A binder for this site on the eukaryotic Costars family protein ST45-2 has to satisfy two kinds of chemistry at once. Exposed hydrophobic side chains lie among acids, amides and an arginine, so covering the greasy surface also takes water away from polar groups that then need partners.

The target sequence is: MNVEEEIQKLEEEIHRLGSLQSDGSYKVTFGVLFNDDRCANIFEALVGTLRAAKKRKIVAFPGELLLQGVHDKVEITLRPPPPPPQAVAATS

The starting design, a 94-residue minibinder, is: NARGLSPRKRAEKLRENTGLFRVIMEMFREAAEAGDTALVARPHEGNIITLGFIIMYLPESKVAEMERLKEELARATDPASQERVLEQVDRFLN

All effects on binding described here are estimated from modeled structures, and none has been tested by experiment.

The binder engages mainly through its first helix. A polar stretch from K9 to N17 faces the target around F34, N35, D37, A40 and Q68, while binder residues L20, V23, I24 and M27 cover a surface that includes target V47, G48, L65 and L67. Each design carries one mutation and is compared with the baseline, the best design up to that point.

P43A, in the binder's second helix, is predicted to bind better and becomes the baseline. The proline has no consistent partner, and alanine only grazes target L65, but binder L39 now rests against target E64. Removing a proline may let the helix settle more comfortably, which would make the benefit largely indirect.

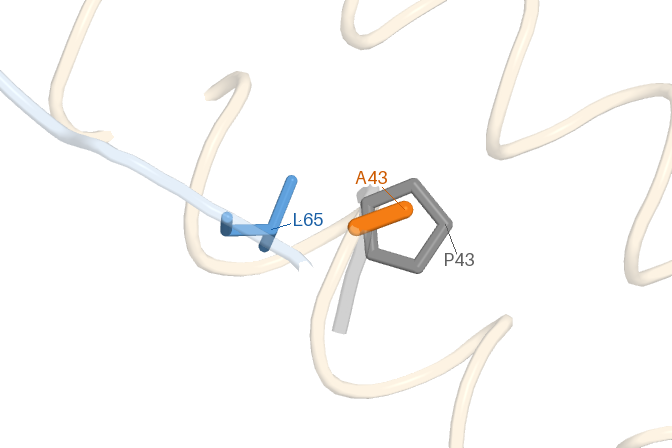
P43A is shown near target L65, with the old side chain in gray, the new one in orange and the target's residues in blue. Each close-up shows one of several predicted models, with close polar atoms joined by dashes; the text goes by what most predictions agree on, which may be fewer bonds.

E12Q, in the first helix, is expected to help a great deal and is carried forward. The glutamate puts a negative charge close to target D37. Glutamine keeps the same reach, donates a hydrogen bond to D37 and lies against target A40. Turning a repulsion into a hydrogen bond probably outweighs the contact that binder N17 loses with target F34.

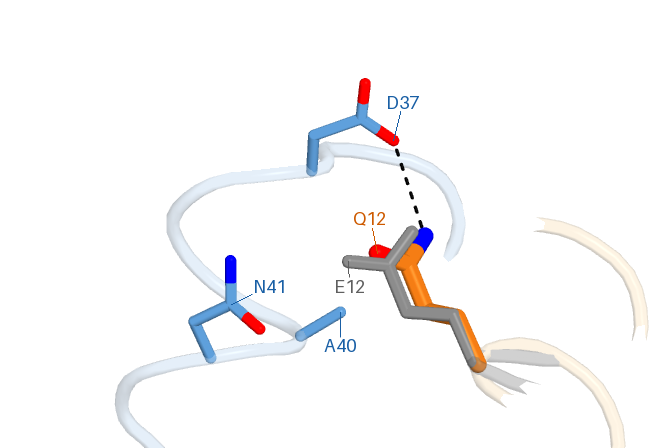
E12Q is shown with target D37, A40 and N41.

With K9R, one turn earlier, the design is predicted to bind much worse, so lysine stays. Arginine preserves the salt bridge to target D37 and adds a hydrogen bond to the backbone of target N35, but binder Q12 loses its bond to D37. The broader guanidinium group may interfere with the way the two binder residues share that carboxylate.

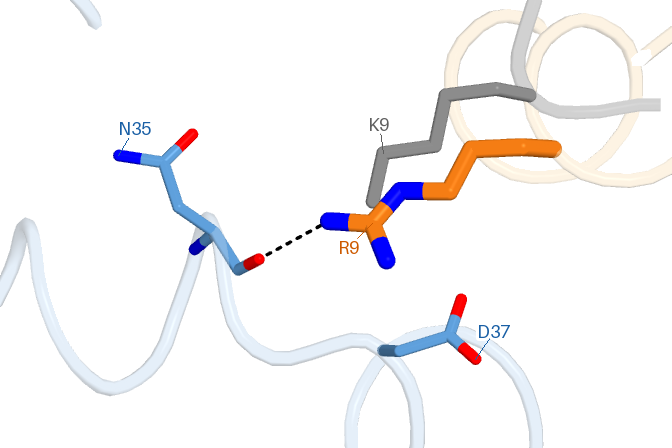
K9R is shown beside target N35 and D37.

M27H, toward the other end of the first helix, is expected to hurt badly. Methionine lies against target R51, E64 and L65, whereas the histidine variant cannot be placed reliably on the target. A flexible, nonpolar chain plausibly fits here better than a rigid polar ring, though there are no trustworthy new contacts to confirm it.

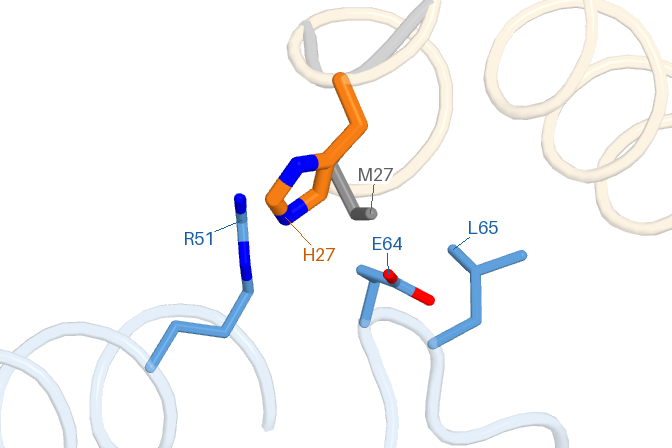
M27H is overlaid on the baseline's pose, with target R51, E64 and L65.

The K9T design is predicted to bind far worse. Lysine's salt bridge to target D37 disappears, and threonine finds no lasting contact in its place. Being short and neutral, it presumably can neither reach the acid nor balance its charge.

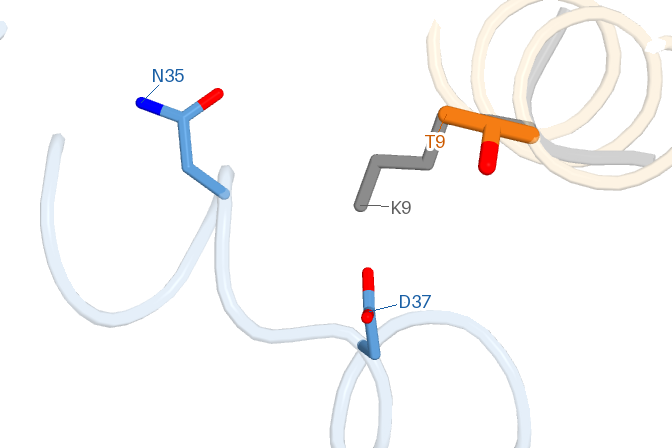
K9T is shown with target N35 and D37.

N17H, midway along the first helix, is expected to hurt considerably. Like asparagine, histidine hydrogen bonds to target Q68, and it also presses against that residue and target F34. These contacts look favorable and do not explain the loss.

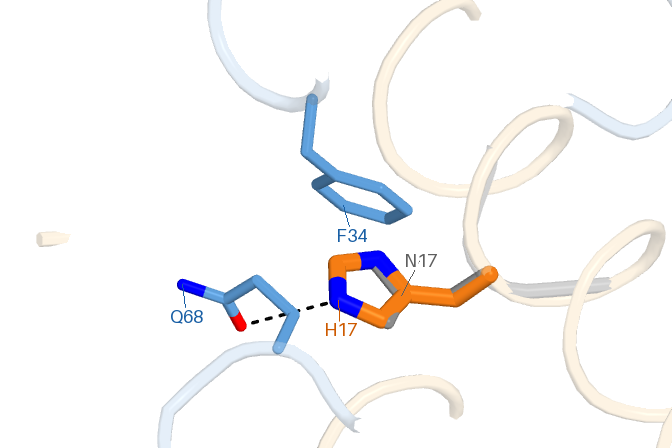
N17H is shown near target F34 and Q68.

For V23S, the prediction is worse binding. Valine covers target V47 and G48; serine still touches V47 and hydrogen bonds to the G48 backbone, while binder E30 gains a salt bridge to target R51. The new polar interactions apparently fail to repay the loss of valine's nonpolar surface.

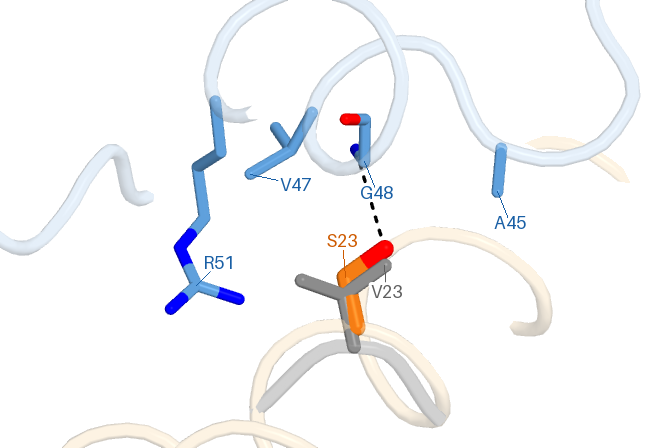
V23S is shown with target A45, V47, G48 and R51.

K9H is predicted to bind much worse. Histidine only brushes target D37, where lysine forms a salt bridge, and it is mostly uncharged at neutral pH. Taken with arginine and threonine, this suggests that the position needs both a positive charge and lysine's long, slender shape.

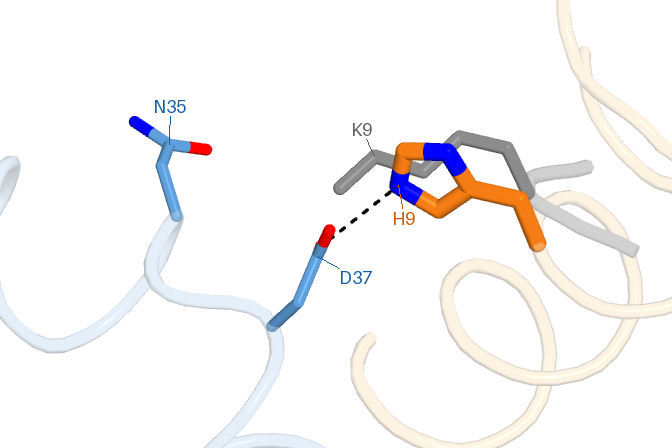
K9H is shown next to target N35 and D37.

E16Q is expected to help substantially, and it joins P43A and E12Q in the baseline. Glutamate already sits against target F34 and A40. Glutamine keeps both contacts and adds a hydrogen bond to the F34 backbone, and binder Q12 picks up another with target N41. The likely reason is that an amide can donate to a backbone carbonyl, which a carboxylate cannot, and is cheaper to bury beside a phenyl ring.

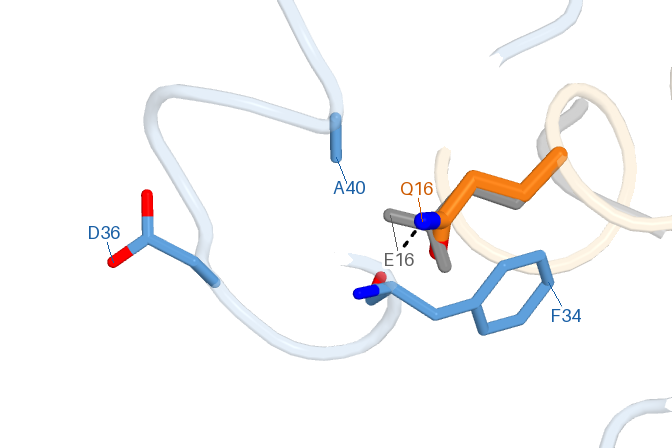
E16Q is shown with target F34, D36 and A40.

Against this baseline, Q12N is predicted to bind worse. Asparagine still touches target A40 but loses glutamine's hydrogen bonds to target D37 and N41. Being one methylene shorter seems to leave the amide out of reach, and a new bond from binder R15 to the target's A40 backbone does not make up the difference.

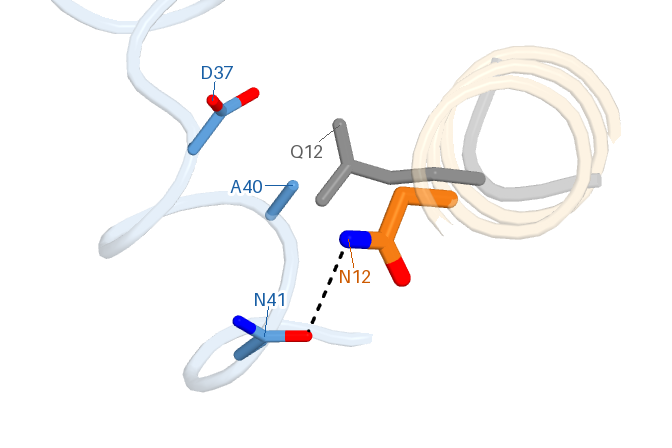
Q12N is shown beside target D37, A40 and N41.

The Q16Y mutation is expected to hurt severely. Glutamine fits against target F34 and A40 while bonding to the backbone, but with tyrosine the model gives no dependable binding arrangement. The ring may simply be too large, although no contacts are available to show this.

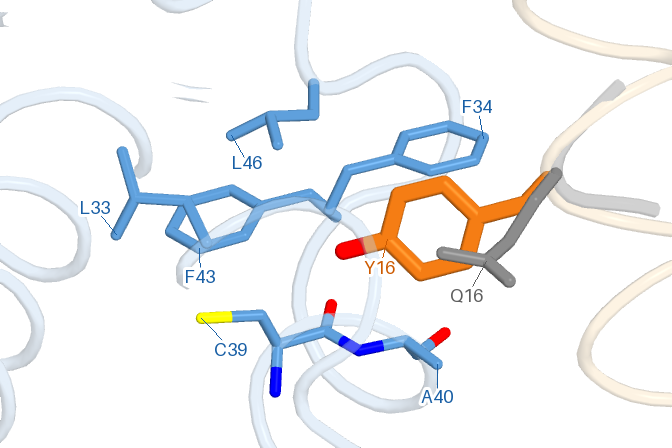
Q16Y is shown with target L33, F34, C39, A40, F43 and L46.

N17H, now made on the baseline containing Q16, is predicted to bind worse. Histidine again keeps the hydrogen bond to target Q68 and adds packing against target F34 and Q68. Elsewhere, binder L20 gains contact with target L67 while binder I49 loses target V70. The ring may shift how the binder sits, but the contacts offer no cause common to both backgrounds.

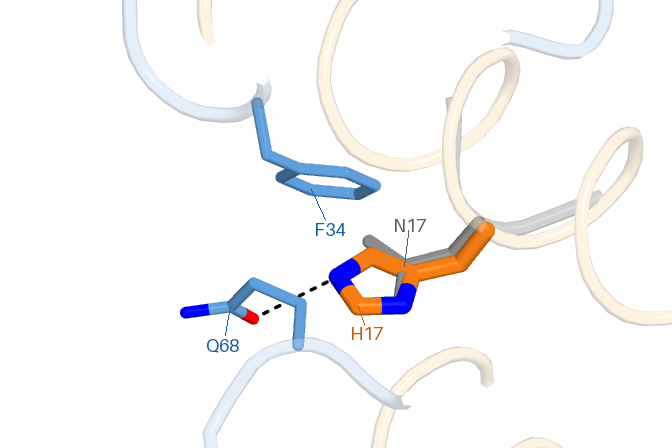
N17H is shown with target F34 and Q68.

V23N is expected to hurt. Asparagine retains valine's contact with target V47, trades packing against target G48 for a hydrogen bond to its backbone, and also bonds to target R51. As with serine, the bonds may not cover the cost of pulling a polar group out of water.

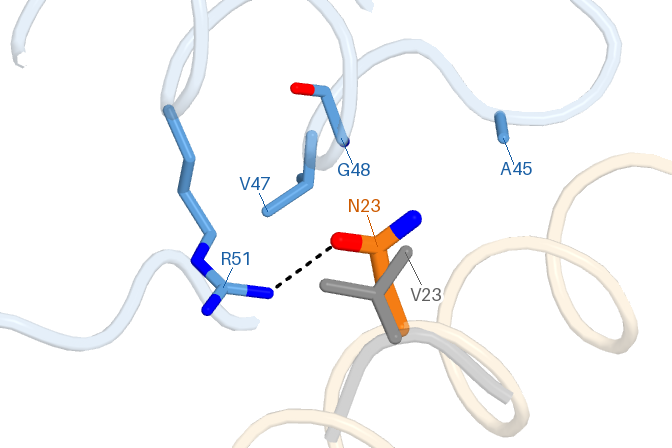
V23N is shown near target A45, V47, G48 and R51.

With K13A, predicted binding is far worse. Lysine hydrogen bonds to target N35, whereas alanine makes no sustained contact, and binder Q12 also loses its bond to target N41. The lysine therefore seems to support the neighboring polar network as well as making its own bond.

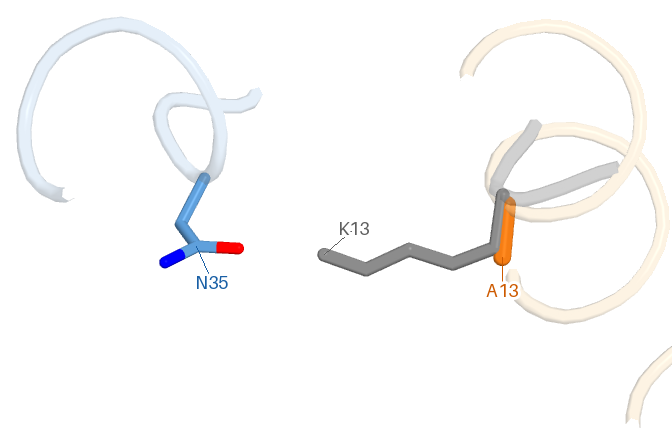
K13A is shown beside target N35.

The Q16H design is predicted to bind worse. Histidine reproduces glutamine's local contacts, bonding to the target's F34 backbone and resting against F34 and A40. However, the hydrogen bonds from binder K13 to target N35 and from binder N17 to target Q68 both disappear, suggesting that the ring is accommodated at its neighbors' expense.

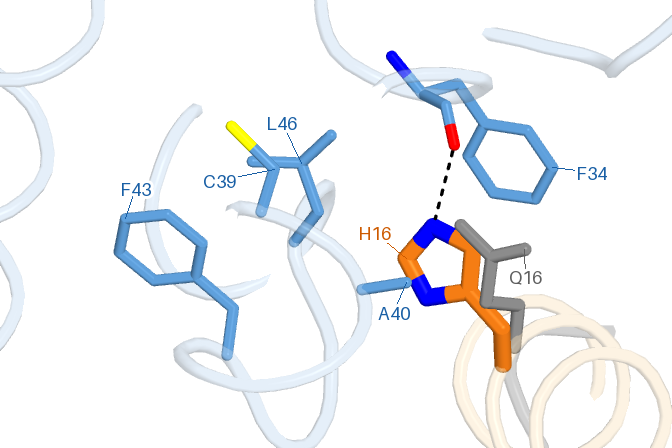
Q16H is shown with target F34, C39, A40, F43 and L46.

Making V23L is expected to hurt. Leucine touches target V47 and G48 just as valine does, so the contacts leave the difference unexplained. Since a larger hydrophobic residue and both polar replacements fall short, valine's compact, branched shape may matter along with its nonpolar character.

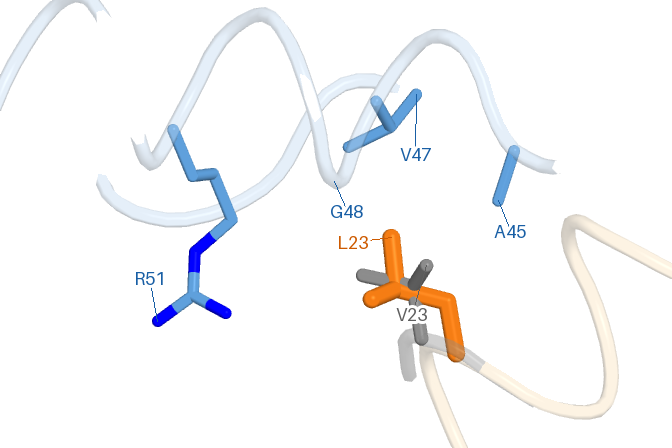
V23L is shown alongside target A45, V47, G48 and R51.

The best design overall carries P43A, E12Q and E16Q. It is predicted to bind far better than the starting design, and its interface is modeled with confidence.

Its sequence is: NARGLSPRKRAQKLRQNTGLFRVIMEMFREAAEAGDTALVARAHEGNIITLGFIIMYLPESKVAEMERLKEELARATDPASQERVLEQVDRFLN

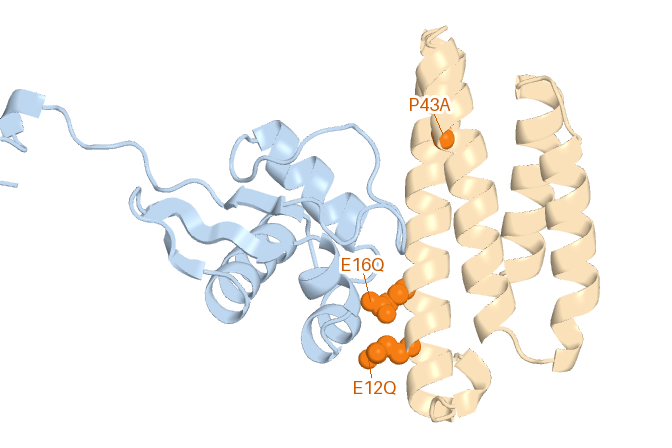
The whole final complex is shown with the target in pale blue, the binder in pale orange and the side chains that differ from the start as orange spheres.

The predictions favor a binder whose first helix presents hydrogen bond donors of well-matched length to the target's polar patch. That means lysine at 9 for target D37, lysine at 13 for target N35, glutamine at 12 for target D37 and N41, glutamine at 16 for the target's F34 backbone, and asparagine at 17 for target Q68. Farther along, they favor compact valine at 23 over target V47 and G48, and flexible methionine at 27 against target R51, E64 and L65. Binder L20, I24, L39, I49 and F53 complete the modeled packing but are not varied here, and the second helix does better with alanine than proline at 43.

The same predictions argue against acids at binder positions 12 and 16, shorter side chains at 9, 12 and 13, arginine at 9, rings at 9, 16, 17 and 27, and polar or bulkier residues at 23. On this target, an added contact is no assurance of better predicted binding, particularly when it costs a neighboring hydrogen bond.